Target, a DUF4065 domain-containing protein from Aerococcus: MSMEEFASHVLSRAYKKEINITNLQLQKVMYYALKESVLENPALENIAKEIYTEPFQVWRYGPVVPEIYSKFSGFGASSLPTILYKEYDEYKDFNPKIDYLLEQNPFDLVNRSHQEDFWQKNPLNTNYSLEDVING

Starting design, a 65-residue minibinder: NRPMTKIEKLRKGMEVVKEDHPKVAALLNEKTEDTPENIAAVKALLREEFGDDQMMLDTALSYLQ

The site has a largely nonpolar centre, formed by target L24, Y61, V64, Y69, P106 and F107, with polar side chains and the target's G76–S78 loop around it. All structures and outcomes here come from computer predictions assessed where the two proteins meet, and none is measured.

The binder initially lays its fourth helix across this surface, with M55, M56 and T59 over the centre and D58 and S62 along the target loop. At the end of its first helix and just beyond, M14 and V16 lean on target F107, while the backbones of binder G13 and V16 hydrogen-bond to target N105 and N111. Substitutions are always in the binder, and each design is built from and compared with the best so far, called the working design.

What do F50M, D52T and Q65W do to the starting design?

They make it rank worse. Binder F50, in helix 3, only grazes target Y61, loop residue D52 has no lasting contact, and the terminal Q65 rests on target A77. The new design cannot be placed reliably on the target, so contacts do not reveal which substitution is costly.

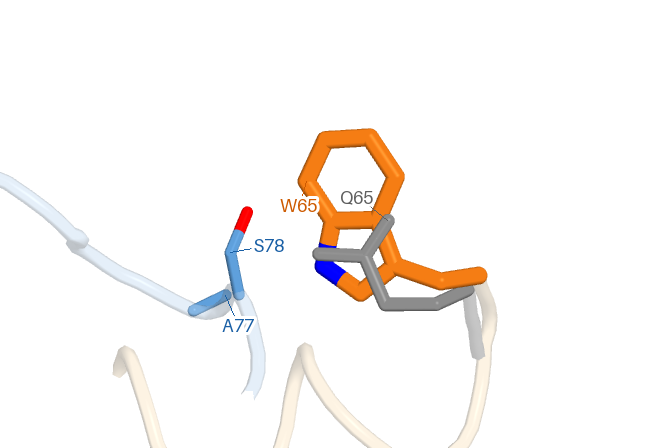
Q65W beside target A77 and S78, with the old side chain in gray, the new one in orange and target residues in blue. Here and below, any dashes link polar atoms that lie close in one sampled model; the text follows the consensus of the predictions, so the two can differ.

How do M56W, T59S and Y63F fare in helix 4?

The design is predicted to bind far worse. Beforehand, all three positions touch target F107, and binder T59 also hydrogen-bonds to target T22. Afterwards, the binding arrangement is uncertain. Tryptophan may crowd the space by target Y61 and F107, while serine gives up threonine's methyl group.

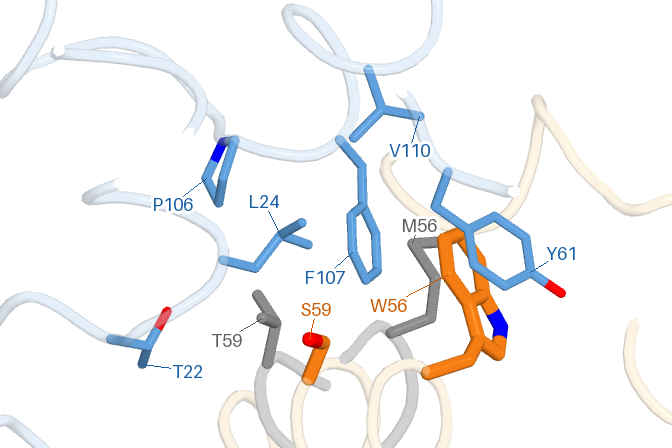
T59S and M56W among target T22, L24, Y61, P106, F107 and V110.

What happens with Q54K and T59F?

The modelled interaction gets weaker. Binder Q54, in helix 4, just brushes target Y69, while binder T59 lies against target L24, P106 and F107. Phenylalanine offers more nonpolar surface but lacks the hydroxyl that bonds to target T22. With no dependable model of this complex, the cause stays open.

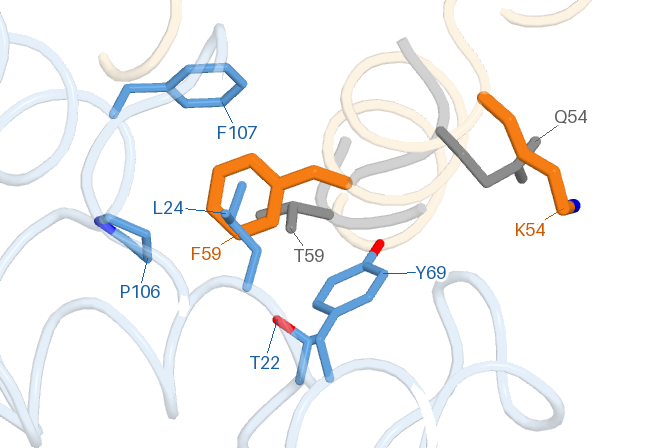
T59F and Q54K with target T22, L24, Y69, P106 and F107.

Do M14K, V16I and D58K help or hurt?

They hurt, and the design ranks far worse. Binder M14 and V16 originally cover part of target F107, and binder D58 meets target G76. The new contacts are unclear, but a charged lysine at position 14 may be a poorer neighbour for the aromatic ring than methionine.

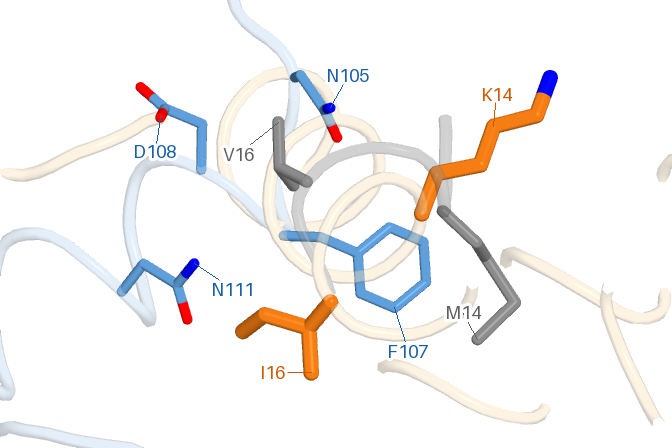
V16I and M14K, overlaid on the working design's pose, near target N105, F107, D108 and N111.

What follows from V16S, V17A and M55E?

Predicted binding is much worse, with no trustworthy placement. In the working design, M55 nestles among target L24, W59, V64 and Y69, where burying glutamate's charge would probably be expensive. The loop substitutions also trim nonpolar surface, at binder V16 beside target F107 and at binder V17, which skims target N111.

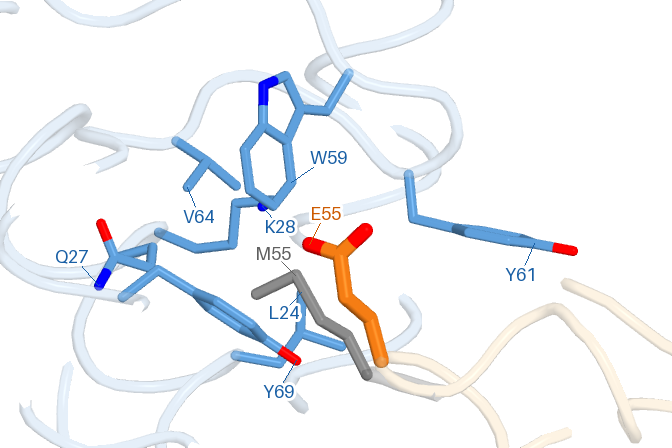
M55E amid target L24, Q27, K28, W59, Y61, V64 and Y69.

How does a design with V17I, D53L and D58N compare?

It ranks far worse, and its position on the target is unresolved. Binder D53, in the loop before helix 4, originally hydrogen-bonds to target Y61, which a leucine side chain cannot do. That loss may matter, but it cannot be separated from the changes beside target N111 and G76.

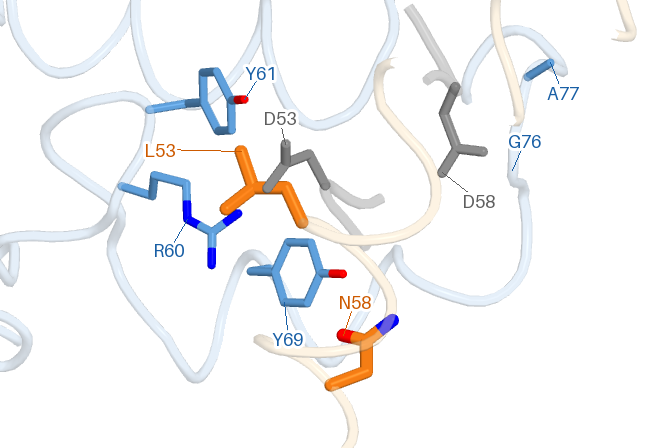
D58N and D53L, overlaid on the working design's pose, with target R60, Y61, Y69, G76 and A77.

What if T59F is paired with H21Y?

The modelled interaction becomes much weaker. Binder H21 sits in a loop without a consistent target contact, so the interactions obviously at stake are those of binder T59, including its hydrogen bond to target T22. No reliable complex emerges, and the old contacts do not explain the size of the drop.

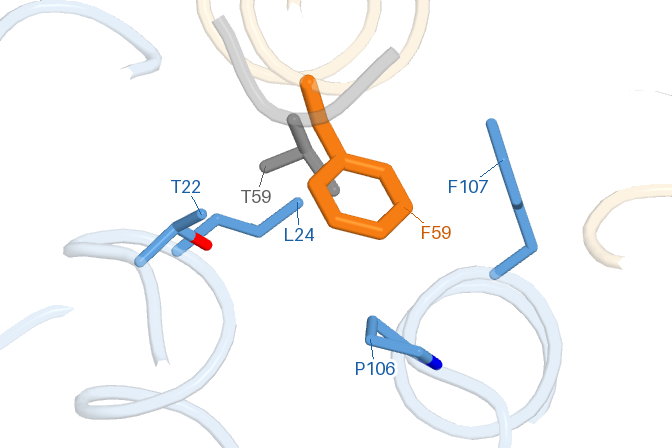
T59F near target T22, L24, P106 and F107.

Where do M55F, L61I and Q65E leave the design?

It is predicted to bind worse. Binder L61, in helix 4, and Q65 lie at the edge by target A77, whereas binder M55 is central. A rigid ring may fit between target L24, V64 and Y69 less readily than flexible methionine, though the new geometry is too uncertain to tell.

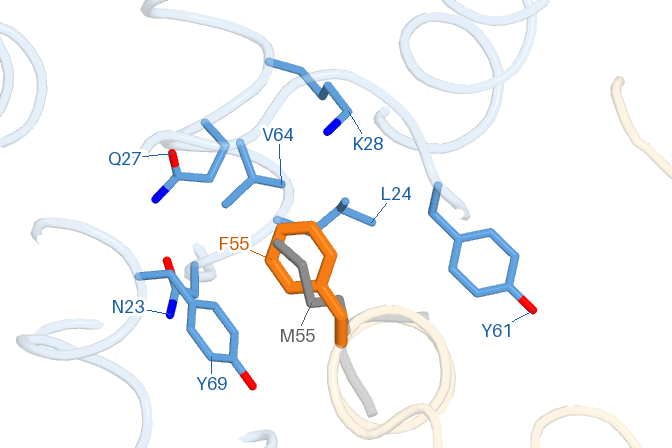
M55F among target N23, L24, Q27, K28, Y61, V64 and Y69.

What is the effect of D53P, Q54R and A60E?

The design ranks much worse and has no clear placement. Proline removes the side chain that hydrogen-bonds to target Y61, and it restricts the backbone. Arginine adds charge near target Y69, and glutamate does so where binder A60, in helix 4, grazes target F107. Any of these could contribute.

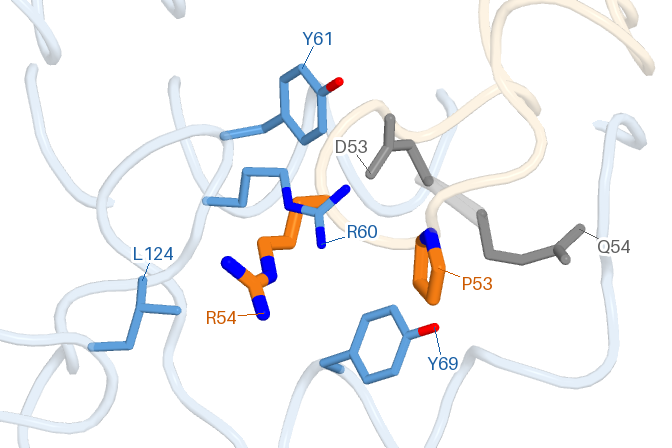
D53P and Q54R, overlaid on the working design's pose, near target R60, Y61, Y69 and L124.

What if T59F is paired with E19D?

This design is predicted to bind far better and becomes the working design. Binder F59 lies against target L24, P106 and F107, trading the hydrogen bond to target T22 for a larger nonpolar side chain. Binder L10 now reaches target F107, binder F50 settles against target Y61, and binder M55 gains target N23 while losing target W59. Binder D53 loses its hydrogen bond to target Y61.

The ring plausibly suits this hydrophobic patch, yet both earlier designs with T59F rank worse than the start, so it cannot take the credit alone. Neither glutamate nor aspartate at loop position 19 keeps a target contact, leaving any role for E19D unexplained.

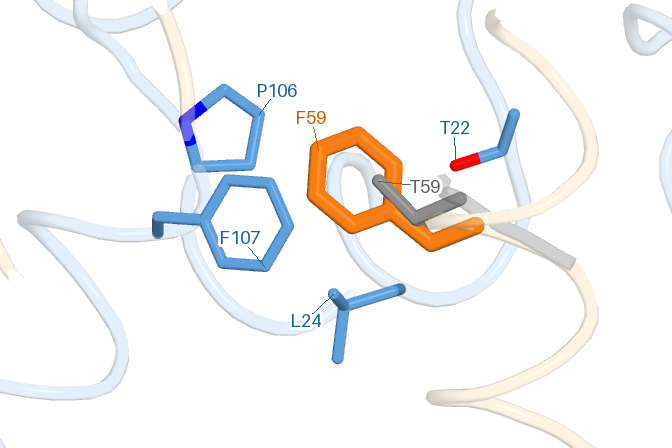
T59F alongside target T22, L24, P106 and F107.

How do F50Y, M55I and M56L change things?

They greatly weaken the modelled interaction. Binder F50 and M56 both touch target Y61 in the working design, and binder M55 reaches target N23, L24, Q27, V64 and Y69. The new arrangement is unresolved, but since isoleucine and leucine remain nonpolar, their branched shapes or tyrosine's added hydroxyl may be responsible.

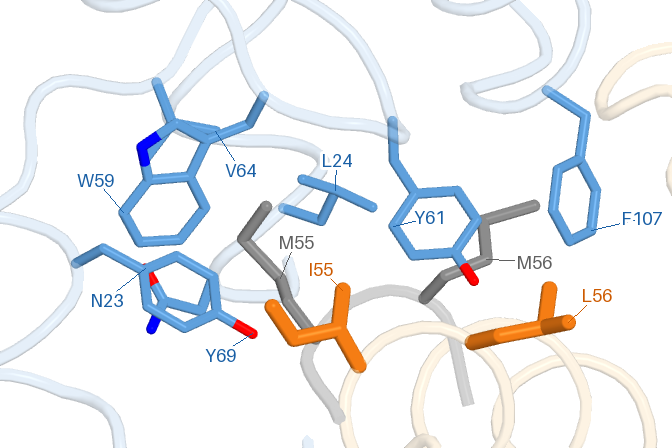
M55I and M56L with target N23, L24, W59, Y61, V64, Y69 and F107.

What comes of E49N, F50Y and D58E?

The design ranks far worse and cannot be positioned with confidence. Binder E49, in helix 3, only skims target Y61, and binder D58 rests on target G76. F50Y is shared with the previous design, suggesting that a hydroxyl is unwelcome there, although it is not tested alone.

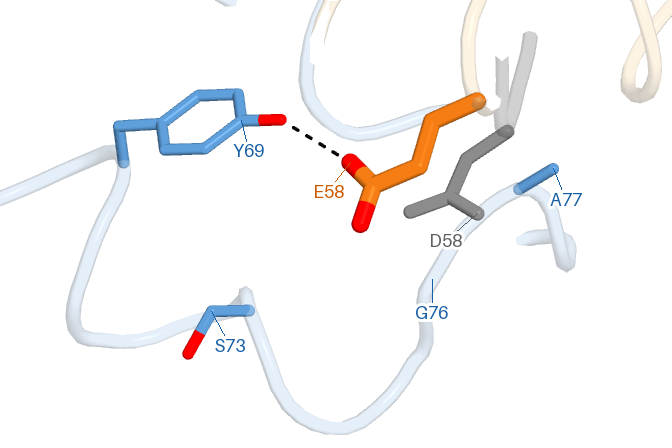
D58E near target Y69, S73, G76 and A77.

Do H21Y, R47E and Q54K help or hurt?

They help: the design ranks better, and all three are carried forward. Binder Y21 now brushes target Y61, and binder K54 extends glutamine's faint contact with target Y69 to target S73 and G76. Position 47, in helix 3, still has no lasting contact. Such light touches hardly explain the gain. H21Y and Q54K each appear earlier with T59F in designs that rank worse, so their effects seem to depend on the surrounding sequence.

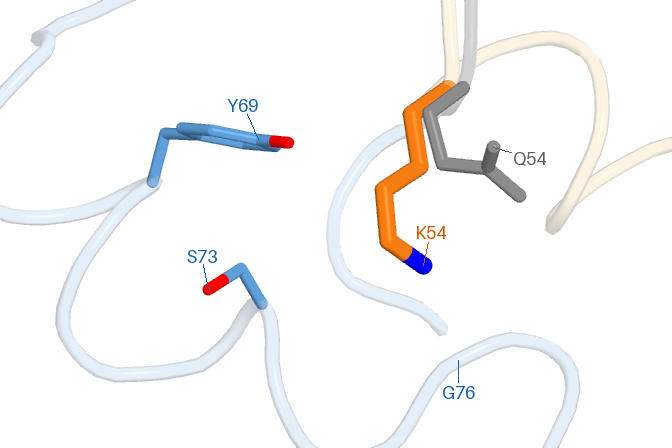
Q54K beside target Y69, S73 and G76.

What do G13V and V17A do together?

The modelled interaction gets far weaker, with no dependable placement. In the working design, G13 ends helix 1 with a backbone hydrogen bond to target N105, and binder V17 now lies against target F107. Adding bulk at one position and removing it at the other may unsettle the packing here.

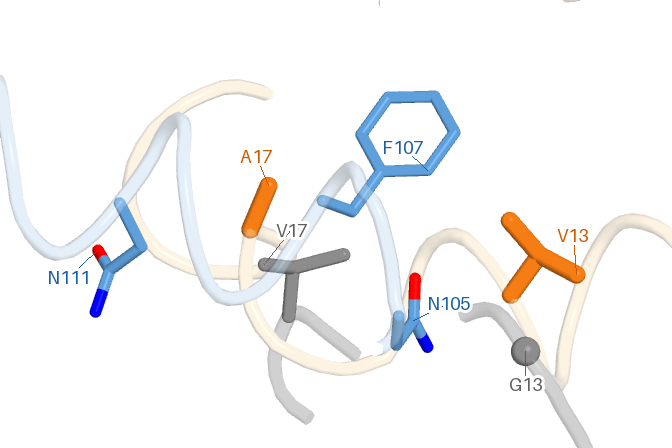
G13V and V17A near target N105, F107 and N111.

And what do G13V and V17A do with A60L?

This design is predicted to bind better than the working design and replaces it. Binder V13 keeps the backbone bond to target N105, A17 still touches target F107, and L60 presses against that ring where alanine only grazed it. Binder M56 gains target V110, and the backbone bond from binder V16 to target N111, seen at the start, returns. Binder L10, F59 and Y63 lose contact with target F107.

Only A60L separates this design from the previous one, so leucine accounts for the reversal in this setting. It may supply nonpolar bulk that V17A takes away.

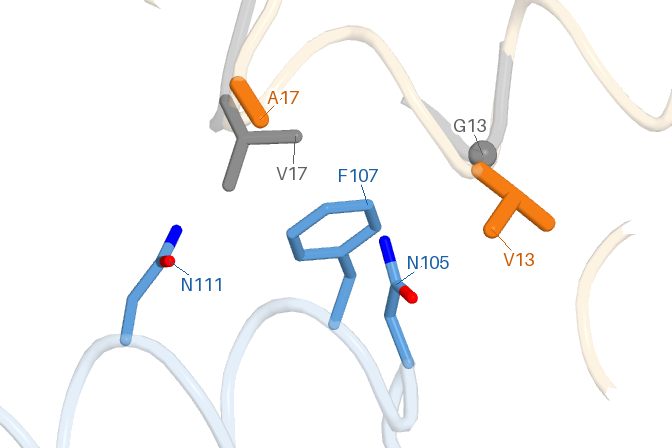
G13V and V17A with target N105, F107 and N111.

How does the design respond to V13A, D53E and M55N?

It ranks much worse, and its new contacts are uncertain. Binder V13 bonds through its backbone, which alanine could also do, while glutamate lengthens the side chain beside target Y61. A likely liability is the short, polar asparagine replacing methionine against target L24, V64 and Y69.

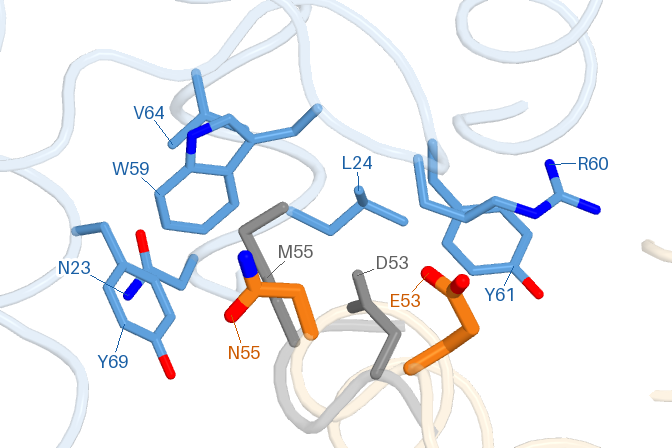
M55N and D53E, overlaid on the working design's pose, among target N23, L24, W59, R60, Y61, V64 and Y69.

What happens with A17S and D58N?

The design is predicted to bind far worse. Binder S17 stays against target F107 and gains a hydrogen bond to target N111, but binder V16 loses its backbone bond to that same residue. Binder N58 touches target G76 and A77 just as aspartate does. The exchanged bond or the lost negative charge could be the cost, so a new hydrogen bond need not mean a net gain.

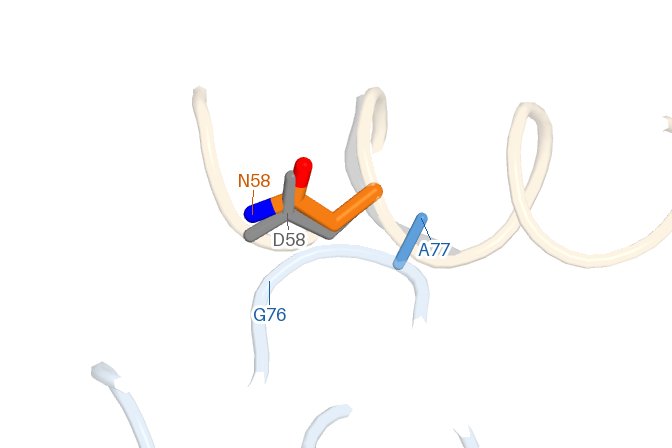
D58N beside target G76 and A77.

How do A17V, M56V and L60G fare?

The modelled interaction weakens sharply, leaving no reliable arrangement. All three positions touch target F107 in the working design, and binder M56 also spans target L24, Y61 and V110. Valine shortens that reach, while glycine removes leucine's side chain and tends to loosen helices. Restoring binder V17 apparently cannot compensate.

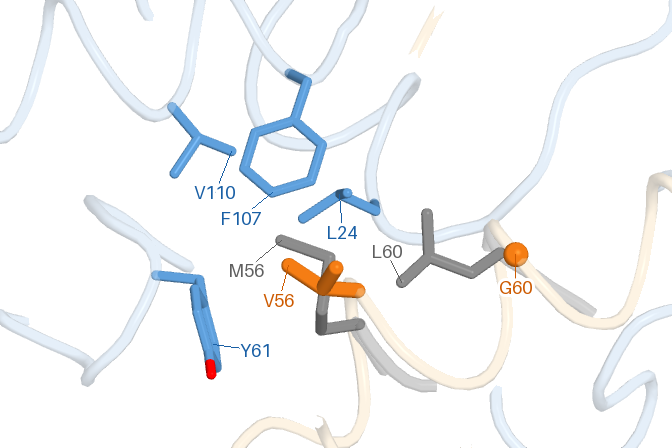
M56V and L60G, overlaid on the working design's pose, with target L24, Y61, F107 and V110.

What is the result of M55Q and F59H?

The design ranks far worse. Binder M55 and F59 both lie against target L24 beforehand, and the ring also meets target P106. The replacements are roughly similar in size but more polar, which probably suits this patch poorly, although the new complex is too uncertain to confirm it.

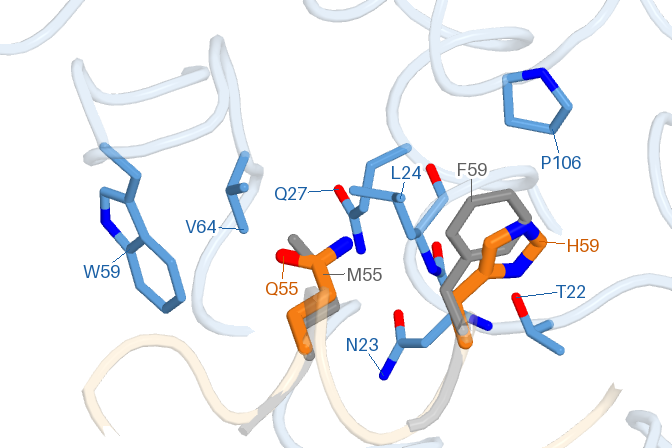
M55Q and F59H, overlaid on the working design's pose, near target T22, N23, L24, Q27, W59, V64 and P106.

The best design overall carries G13V, V17A, E19D, H21Y, R47E, Q54K, T59F and A60L. It ranks far better than the start, and its interface is predicted with confidence.

Final sequence: NRPMTKIEKLRKVMEVAKDDYPKVAALLNEKTEDTPENIAAVKALLEEEFGDDKMMLDFLLSYLQ

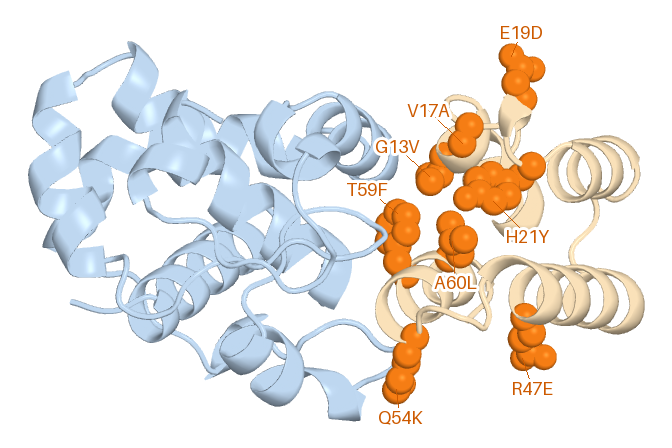
The whole final complex, with the target in pale blue, the binder in pale orange and side chains that differ from the start as orange spheres.

Against this target, the predictions favor a nonpolar face on binder helix 4. Flexible methionine at 55 fits among target N23, L24, V64 and Y69, and another at 56 spans target L24, Y61, F107 and V110. Phenylalanine at 59 covers target L24 and P106, though it is favored only in designs that also carry E19D. Leucine at 60 meets target F107 and has the clearest individual support, in the company of binder V13 and A17.

Around that core, the favored design surrounds target F107 with the nonpolar or aromatic side chains of binder M14, V16, A17 and Y21, and makes backbone hydrogen bonds from positions 13 and 16 to target N105 and N111. It keeps binder F50 and D53 against target Y61, and aspartate at 58 against target G76 and A77.

The predictions disfavor designs with polar, branched or aromatic replacements at binder 55, branched or bulky ones at 56, serine or histidine at 59, glycine or glutamate at 60, or any tested replacement at 50, 53 or 58. These warnings come from grouped substitutions, and the same substitution can appear in both better and worse designs, so each is best judged together with the rest of the sequence.